Side-chain substitutions in a minibinder against a DUF2924 protein

The binder covers a largely polar surface, where arginines, asparagines and a glutamine surround an exposed isoleucine. This surface belongs to a DUF2924 domain-containing protein from Hyphomicrobiales, and the 73-residue minibinder meets it mainly with its strands.

Target sequence: MRQIEVSTDVFAAIWAARKDGENSEDDVLRRILGLQAKTPATPLPSTQEEAGFKDARFRVELPEGFEIFRVYKGQEIRARASKGKLELIGSGLLFPSFNQLSRAATGNIENAWKNWFFIGRDGKRHPIEGLRSDSKRSVRHLM

Starting binder sequence: SRIEFGGVTVDIWAEGDEVEVGINDKMIIPFMEENLELILRQLRKYVSDEREAREILELVKRYAEEEVRELRQ

Structure prediction before any mutation:
């Protein structure tokens, strides 16, 4: 790793230009300088404290902070991948699966894969079922 | 585990700290004593003979109880 000296204002400007998924000065500078990003469009899991969420059966991985939502009885309910689990936003409660999250949020037994959504890179909502390894119409590329 | 019974497919797996029962990939029900009647009602949507549906439920219980034992290890 090579080092360079920069003034304090240059250093601050580098971090002010940071976008999601850029975790070092090198990451920020790679984007600004037009070099290939080391991180894919989806942030990599960084540490065990920021592990996102994984579903092993269907090979679904959500990066830390990735948001999902649903509308239930006219109200939007939001959740995010956090520390290896799913956090119900507003409550701070953590759940180990989409179905447990959904029961806590709605009081209903249901198929959460069909009832929870994310906003893709295309700006459209997609069911999280489309992230599953067995999905016939995969939307993983839109995460 | 996946078990097929004519017109119904039942999936049984461990997810987080519980065992789930999926019926035709439509309904997913946590395997618990209080949910056995709900599982039967979902099976009855695809299996019109009540005796057959109850036999399927008993097989589902056996497989799910094995998954519970494995989850607890």
């Amino acid at each position: 790793m090579r080092q360079i000296e920069v003034s304090t204002d240059v250093f601050a400007a580098i971090w002010a230009a940071r976008k999601d998924g850029e975790n070092s000065e090198d990451d920020v500078l790679r984007r600004i300088l037009g070099l290939q990003a080391k991180t894919p469009a989806t942030p990599l899991p960084s540490t065990q404290e920021e592990a996102g969420f994984k579903d092993a059966r269907f090979r679904v991985e959500l990066p830390e902070g990735f948001e999902i939502f649903r509308v239930y009885k006219g109200q939007e309910i939001r959740a995010r991948a956090s520390k290896g689990k799913l956090e119900l936003i507003g409550s701070g409660l953590l759940f180990p699966s989409f179905n447990q999250l959904s029961r806590a949020a709605t009081g209903n037994i249901e198929n959460a894969w069909k009832n929870w959504f994310f906003i893709g890179r295309d700006g459209k909502r997609h069911p999280i079922e489309g992230l599953r390894s067995d999905s016939k119409r995969s939307v993983r590329h839109l995460m | 585990s996946r078990i097929e019974f004519g017109g119904v497919t039942v999936d049984i797996w461990a997810e987080g700290d519980e065992v789930e029962v999926g019926i035709n990939d439509k309904m997913i029900i946590p395997f618990m004593e209080e949910n056995l009647e709900l599982i039967l009602r979902q099976l009855r949507k695809y299996v019109s003979d009540e005796r057959e549906a109850r036999e399927i439920l008993e097989l589902v219980k056996r497989y799910a109880e094995e998954e519970v034992r494995e989850l607890r290890q």

All structures and binding effects here come from computation, not experiment. Each variant is made from the best design so far, called the template, and compared with it. Residues belong to the binder unless labeled as the target's.

The first variant changes Ile28 to Glu and Asn35 to Tyr, and computed binding goes down sharply. In the template, Ile28 on the fourth strand rests against target Asn99 and Asn111, while Asn35 on the first helix grazes target Ile109. The variant has no reliably predicted position on the target, and either substitution could be responsible.

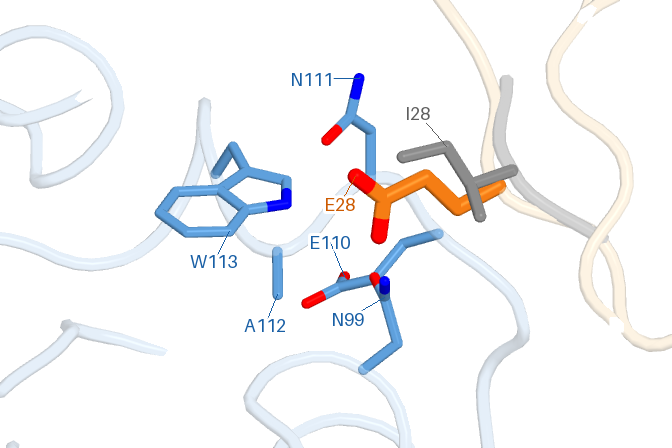
Ile28 to Glu, overlaid on the template's pose near target Asn99 and Asn111, with the old side chain gray, the new one orange and target residues blue. Throughout, dashed lines are the polar contacts of just the one model drawn; the text counts only contacts that most of the models share.

Changing Ile12 to Val and Lys26 to Arg is expected to help. Position 12, on the second strand, makes no lasting target contact with either side chain. On the fourth strand, Lys26 has a backbone hydrogen bond to target Asn111, whereas Arg26 only brushes target Asn111 and Lys114. These contacts do not explain the gain. Both substitutions enter the template.

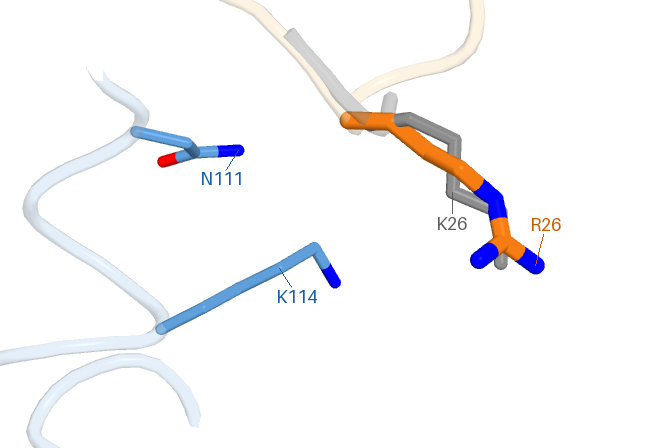
Lys26 to Arg beside target Asn111 and Lys114.

Ile28 to Glu and Asn35 to Tyr, repeated on the new template, come out far behind in the prediction. Again no dependable complex emerges, so Val12 and Arg26 do not rescue the pair.

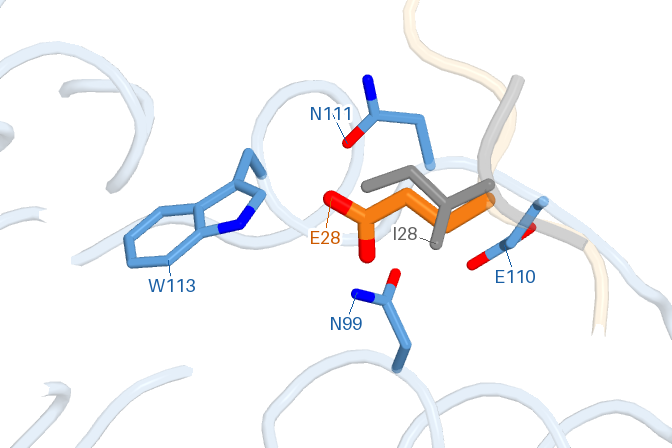
Ile28 to Glu, overlaid near target Asn99, Glu110 and Asn111.

Pairing Trp13 to Tyr with Asn35 to Tyr is computed to be very unfavorable. Trp13, on the second strand, lies against target Arg57, and a broad aromatic ring suits arginine's flat, charged end. Tyrosine offers less surface, but the variant's placement is uncertain and Tyr35 could equally be the cause.

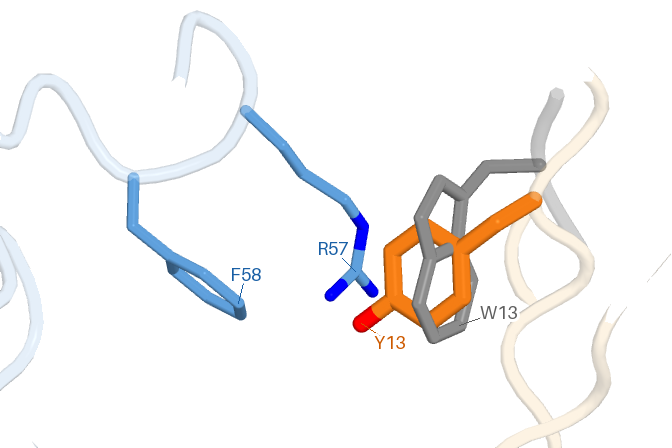
Trp13 to Tyr, overlaid near target Arg57 and Phe58.

Ile28 to Glu alone underperforms in silico, though less severely than with Tyr35. Glu28 stays against target Asn111, hydrogen bonds to target Asn99 and forms a salt bridge with target Arg57. Glu20 also gains contact with target Asn99. The added polar bonds apparently do not repay the cost of taking a charged group out of water and giving up isoleucine's nonpolar packing.

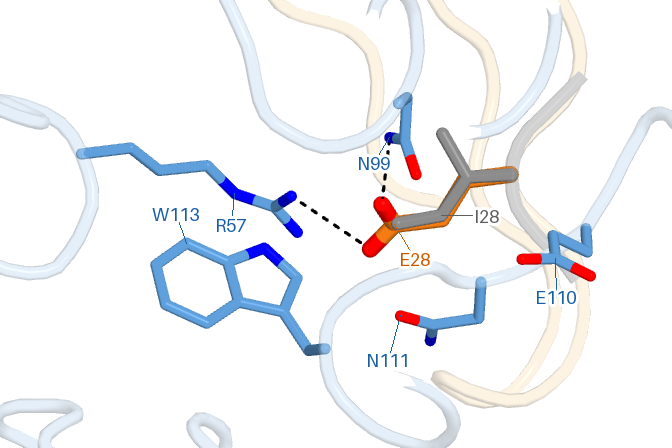
Ile28 to Glu among target Arg57, Asn99 and Asn111.

Glu18 to Arg with Glu20 to Ala is expected to hurt badly. Both third-strand glutamates form salt bridges with target Arg103, and Glu18 also leans on target Gln100. Removing both acids and setting a positive charge near that arginine may be why no clear binding arrangement is found.

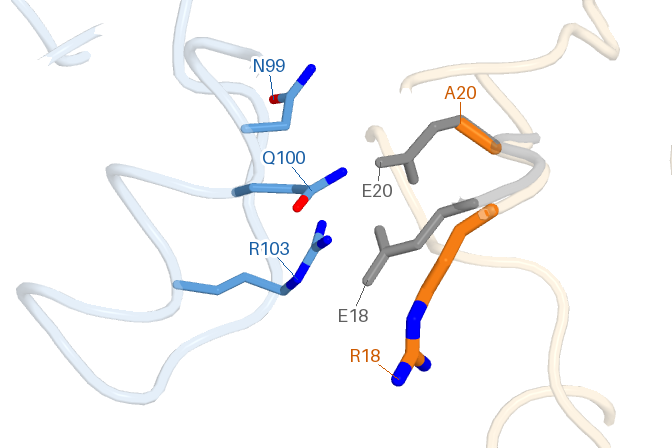
Glu18 to Arg and Glu20 to Ala, overlaid near target Gln100 and Arg103.

With Trp13 to Tyr and Ile28 to Glu together, computed binding drops steeply. Glu28 alone still gives a defined complex, but this pair does not. The difference suggests that tryptophan's larger ring against target Arg57 matters, at least when Glu28 is present.

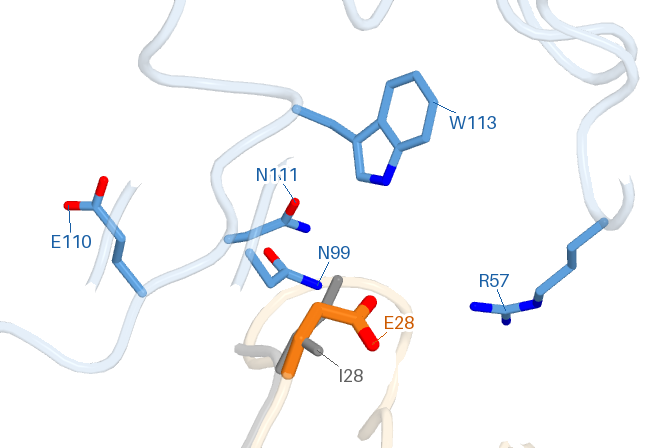
Ile28 to Glu with target Arg57, Asn99 and Asn111.

Asp25 to Asn comes out far behind in the prediction. From its loop, Asp25 makes a backbone hydrogen bond to target Asn111 and a salt bridge with target Arg132. Asparagine is similar in shape but neutral, and it leaves the binder's position unresolved. The negative charge therefore seems important, even with target Glu129 nearby.

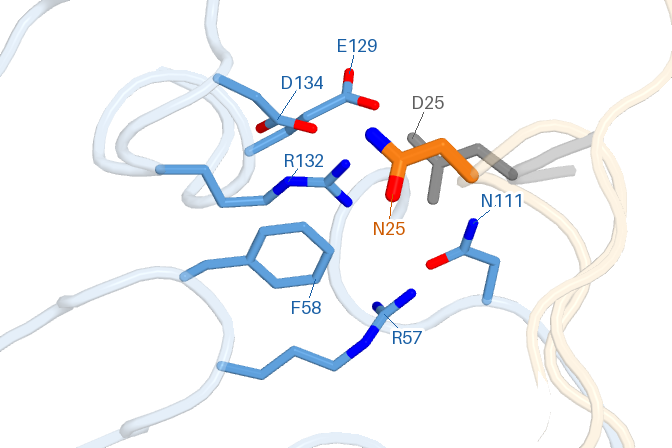
Asp25 to Asn, overlaid near target Asn111, Glu129 and Arg132.

Glu20 to Ala by itself outperforms the template in silico and is carried forward. Ala20 gives up the salt bridge to target Arg103 and makes no steady contact, while Asp25 gains a hydrogen bond to target Asn111. Glu18 still pairs with that arginine, so a second acid may be unnecessary. This also points to Arg18 as the harmful part of the earlier pair.

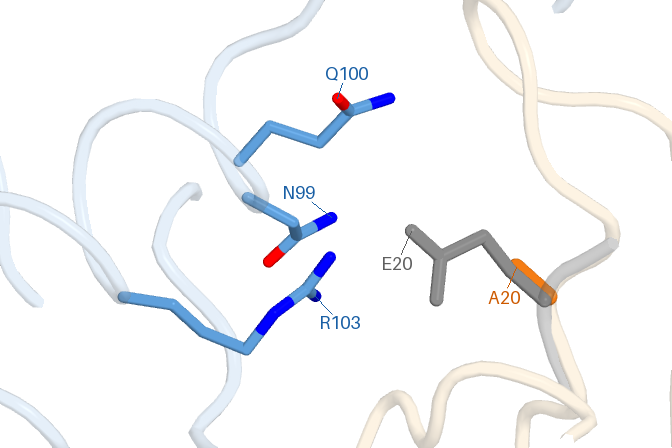
Glu20 to Ala near target Asn99, Gln100 and Arg103.

The next variant, Glu15 to Leu with Glu18 to Tyr, is computed to be strongly unfavorable. Glu15, on the second strand, lies against target Ser97, hydrogen bonds to target Asn99 and has a backbone hydrogen bond with target Gln100. Leucine's side chain cannot hydrogen bond, and tyrosine cannot keep the salt bridge to target Arg103. Either loss could explain why no convincing complex is predicted.

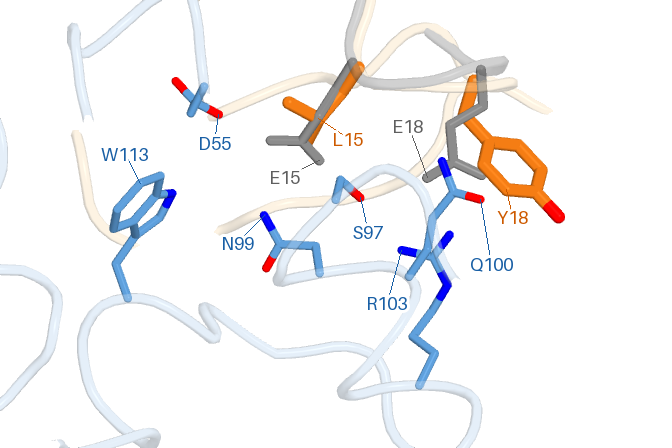
Glu15 to Leu and Glu18 to Tyr, overlaid near target Asn99, Gln100 and Arg103.

Computed binding also goes far down for Asp11 to Ala with Ile28 to Val. Alanine removes the second strand's salt bridge to target Arg57, and valine shortens the side chain that meets target Asn99 and Asn111. The binder cannot be placed with confidence, and the two effects cannot be separated.

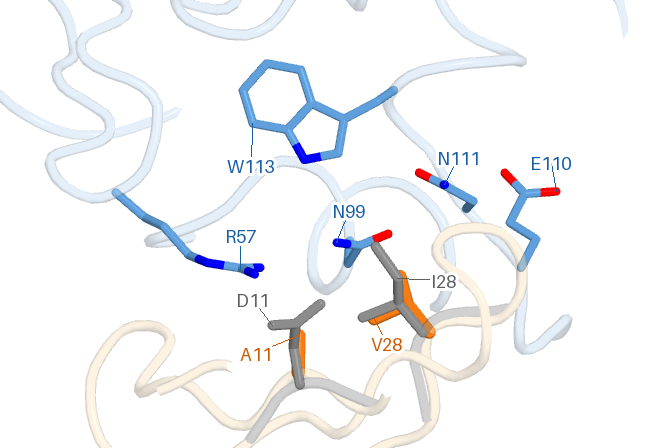
Asp11 to Ala and Ile28 to Val, overlaid near target Arg57, Asn99 and Asn111.

On its own, Asn35 to Tyr is expected to hurt greatly. Asn35 only skims target Ile109, so its contacts do little to explain the loss of a defined complex, though the bulky ring may not fit there. Tyr35 could account for much of the damage in the earlier pairs that contain it.

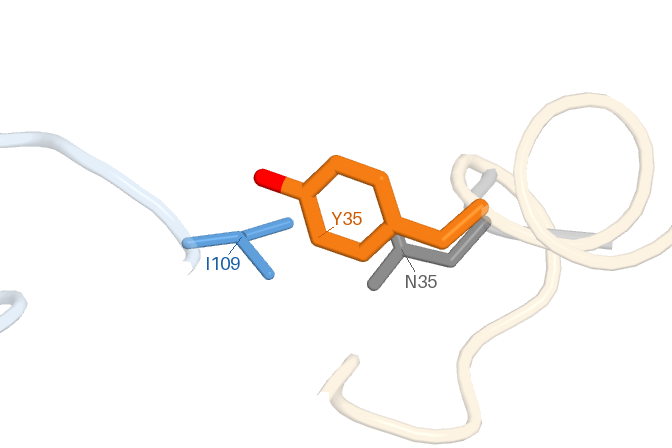
Asn35 to Tyr, overlaid near target Ile109.

A variant with Asp17 to Leu and Arg26 to Tyr underperforms by a wide margin in silico. Loop residue Asp17 hydrogen bonds to target Gln100, and Arg26 lightly touches target Asn111. The lost polar group or the added ring could be at fault, but the modelled complex is too uncertain to tell.

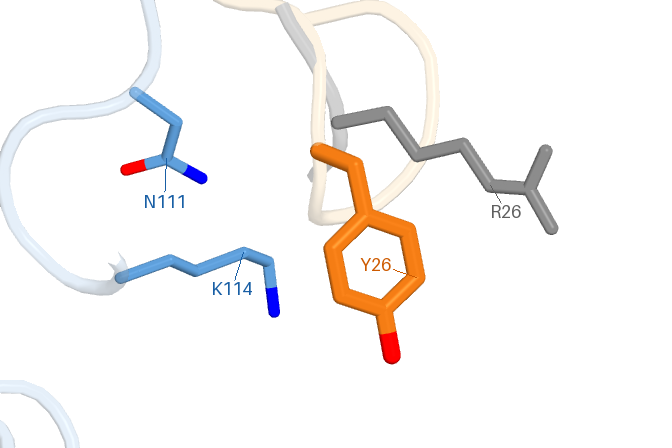
Arg26 to Tyr, overlaid near target Asn111 and Lys114.

Arg2 to Ile with Val47 to Thr comes out ahead in the prediction and becomes the template. Arg2, on the first strand, sits near the like charge of target Arg57. Ile2 instead nestles against target Arg137 and Val139, and its backbone hydrogen bonds to the backbone of target Arg140 and His141. Ser1 and Glu4 also engage this C-terminal tail, while Asp11 loses its packing against target Arg57.

Replacing a repelling charge with a strand-favoring, nonpolar residue plausibly lets the tail lie along the first strand. Loop position 47 has no steady target contact before or after, although neither substitution is tested alone.

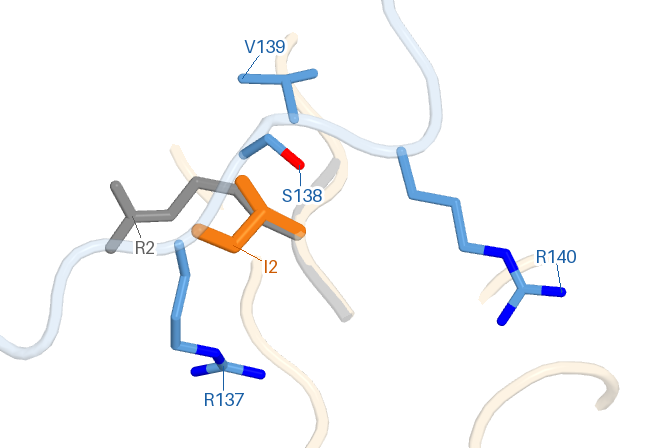
Arg2 to Ile near target Arg137, Val139 and Arg140, with the old binder overlaid on the new pose.

Asp25 to Tyr with Pro30 to Glu sends computed binding sharply down. Asp25 now forms salt bridges with target Lys114 and Arg132, while Pro30 on the fourth strand fits against target Arg103 and Ile109. The variant finds no settled position, perhaps because it removes a useful charge at one site and puts a charge into nonpolar packing at the other.

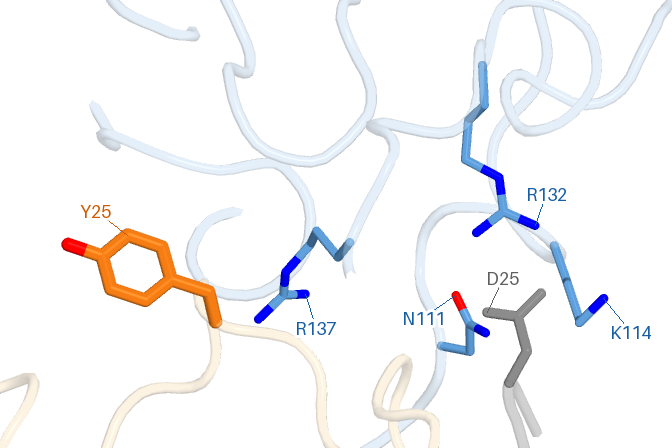
Asp25 to Tyr, overlaid near target Asn111, Lys114 and Arg132.

Glu18 to Asp is computed to be highly unfavorable. The charge is unchanged, yet no trustworthy complex is predicted. Aspartate is one carbon shorter, so it probably cannot both lie along target Gln100 and reach target Arg103 as glutamate does.

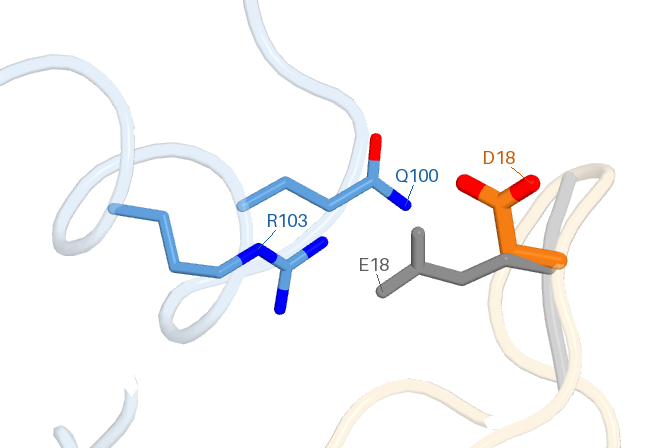
Glu18 to Asp, overlaid near target Gln100 and Arg103.

Changing Ile2 to Leu and Gly16 to Tyr puts the design far behind in the prediction. Leucine branches differently and may fit less well against target Arg137 and Val139. Gly16 sits in a loop just touching target Pro96 and Gln100, where a ring could crowd the interface. Without a reliable structure, both explanations remain open.

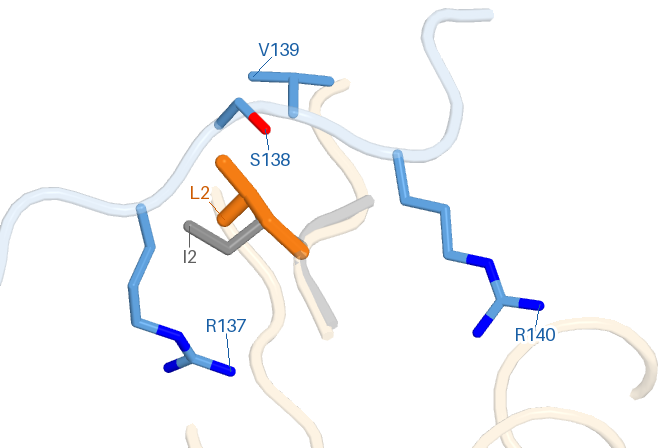
Ile2 to Leu, overlaid near target Arg137 and Val139.

Asp25 to Glu with Ile29 to Glu is expected to hurt severely. The first lengthens the acid facing target Lys114 and Arg132, and the second puts a charge where the fourth strand presses on target Ile109. That is a poor chemical match, but the binding geometry is unresolved and both substitutions may contribute.

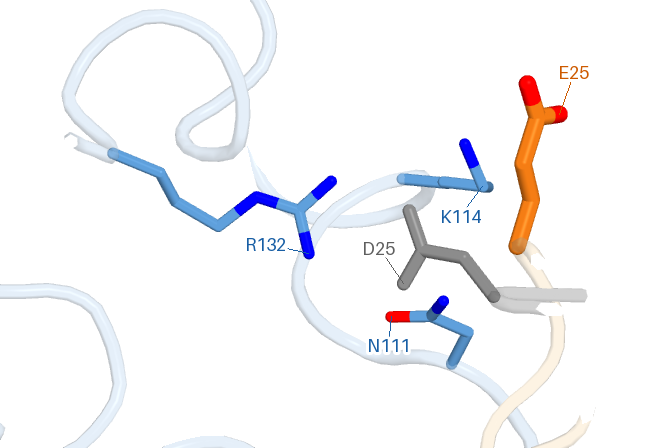
Asp25 to Glu, overlaid near target Asn111, Lys114 and Arg132.

Combining Asp25 to Glu with Tyr63 to Glu greatly underperforms in silico. Glu25 keeps the backbone hydrogen bond to target Asn111 and the bridge to target Arg132, but loses the other bond to that asparagine and the bridge to target Lys114. On the second helix, Tyr63 rests against target Arg140 and His141, whereas Glu63 scarcely reaches the arginine. Ser1, Ile2 and Glu4 each lose a hydrogen bond to the tail, suggesting that the ring helps hold it in place, though neither substitution is isolated.

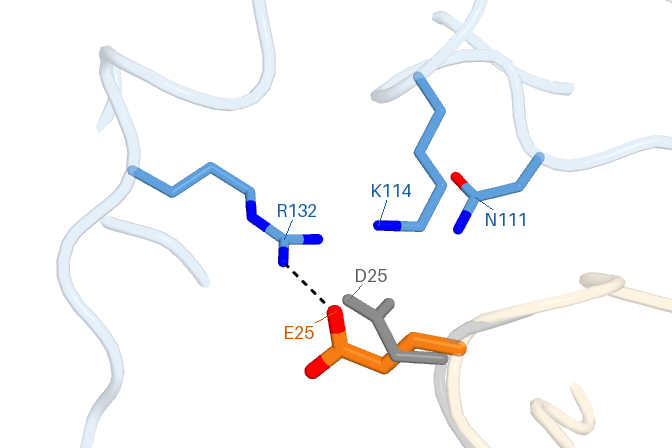
Asp25 to Glu beside target Asn111, Lys114 and Arg132.

The best design overall carries Arg2 to Ile, Ile12 to Val, Glu20 to Ala, Lys26 to Arg and Val47 to Thr. It comes out far ahead of the starting binder in the prediction, with a confidently modelled interface.

Final binder sequence: SIIEFGGVTVDVWAEGDEVAVGINDRMIIPFMEENLELILRQLRKYTSDEREAREILELVKRYAEEEVRELRQ

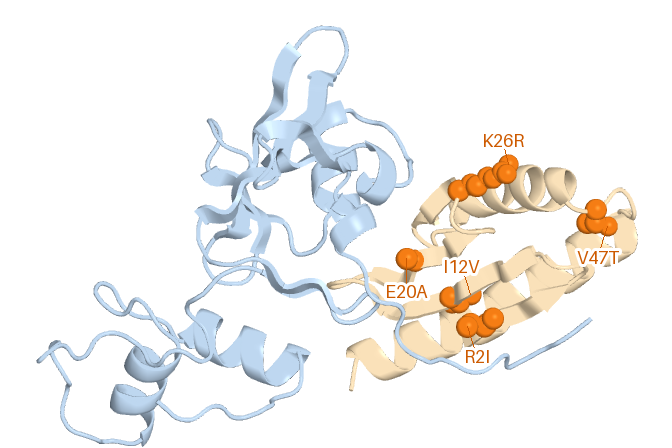
The final complex, with the target pale blue, the binder pale orange and side chains that differ from the start as orange spheres.

The predictions favor acids of the right length facing this target's basic residues. Single substitutions support Glu18 at target Arg103 and Asp25 at target Arg132, while position 20 does better as alanine than as another glutamate. Position 28 prefers nonpolar isoleucine to glutamate, even against target Asn99 and Asn111. Contacts and paired substitutions give less direct support to Asp11 and Trp13 at target Arg57, polar Glu15 and Asp17 at target Asn99 and Gln100, and nonpolar Ile29 and Pro30 at target Ile109.

The predictions also favor holding the target's tail, with isoleucine at position 2, backbone hydrogen bonds along the first strand and aromatic Tyr63 alongside. They disfavor shortening Glu18, neutralizing Asp25, placing tyrosine at position 35, and trading nonpolar packing for charge, even when that charge gains a salt bridge.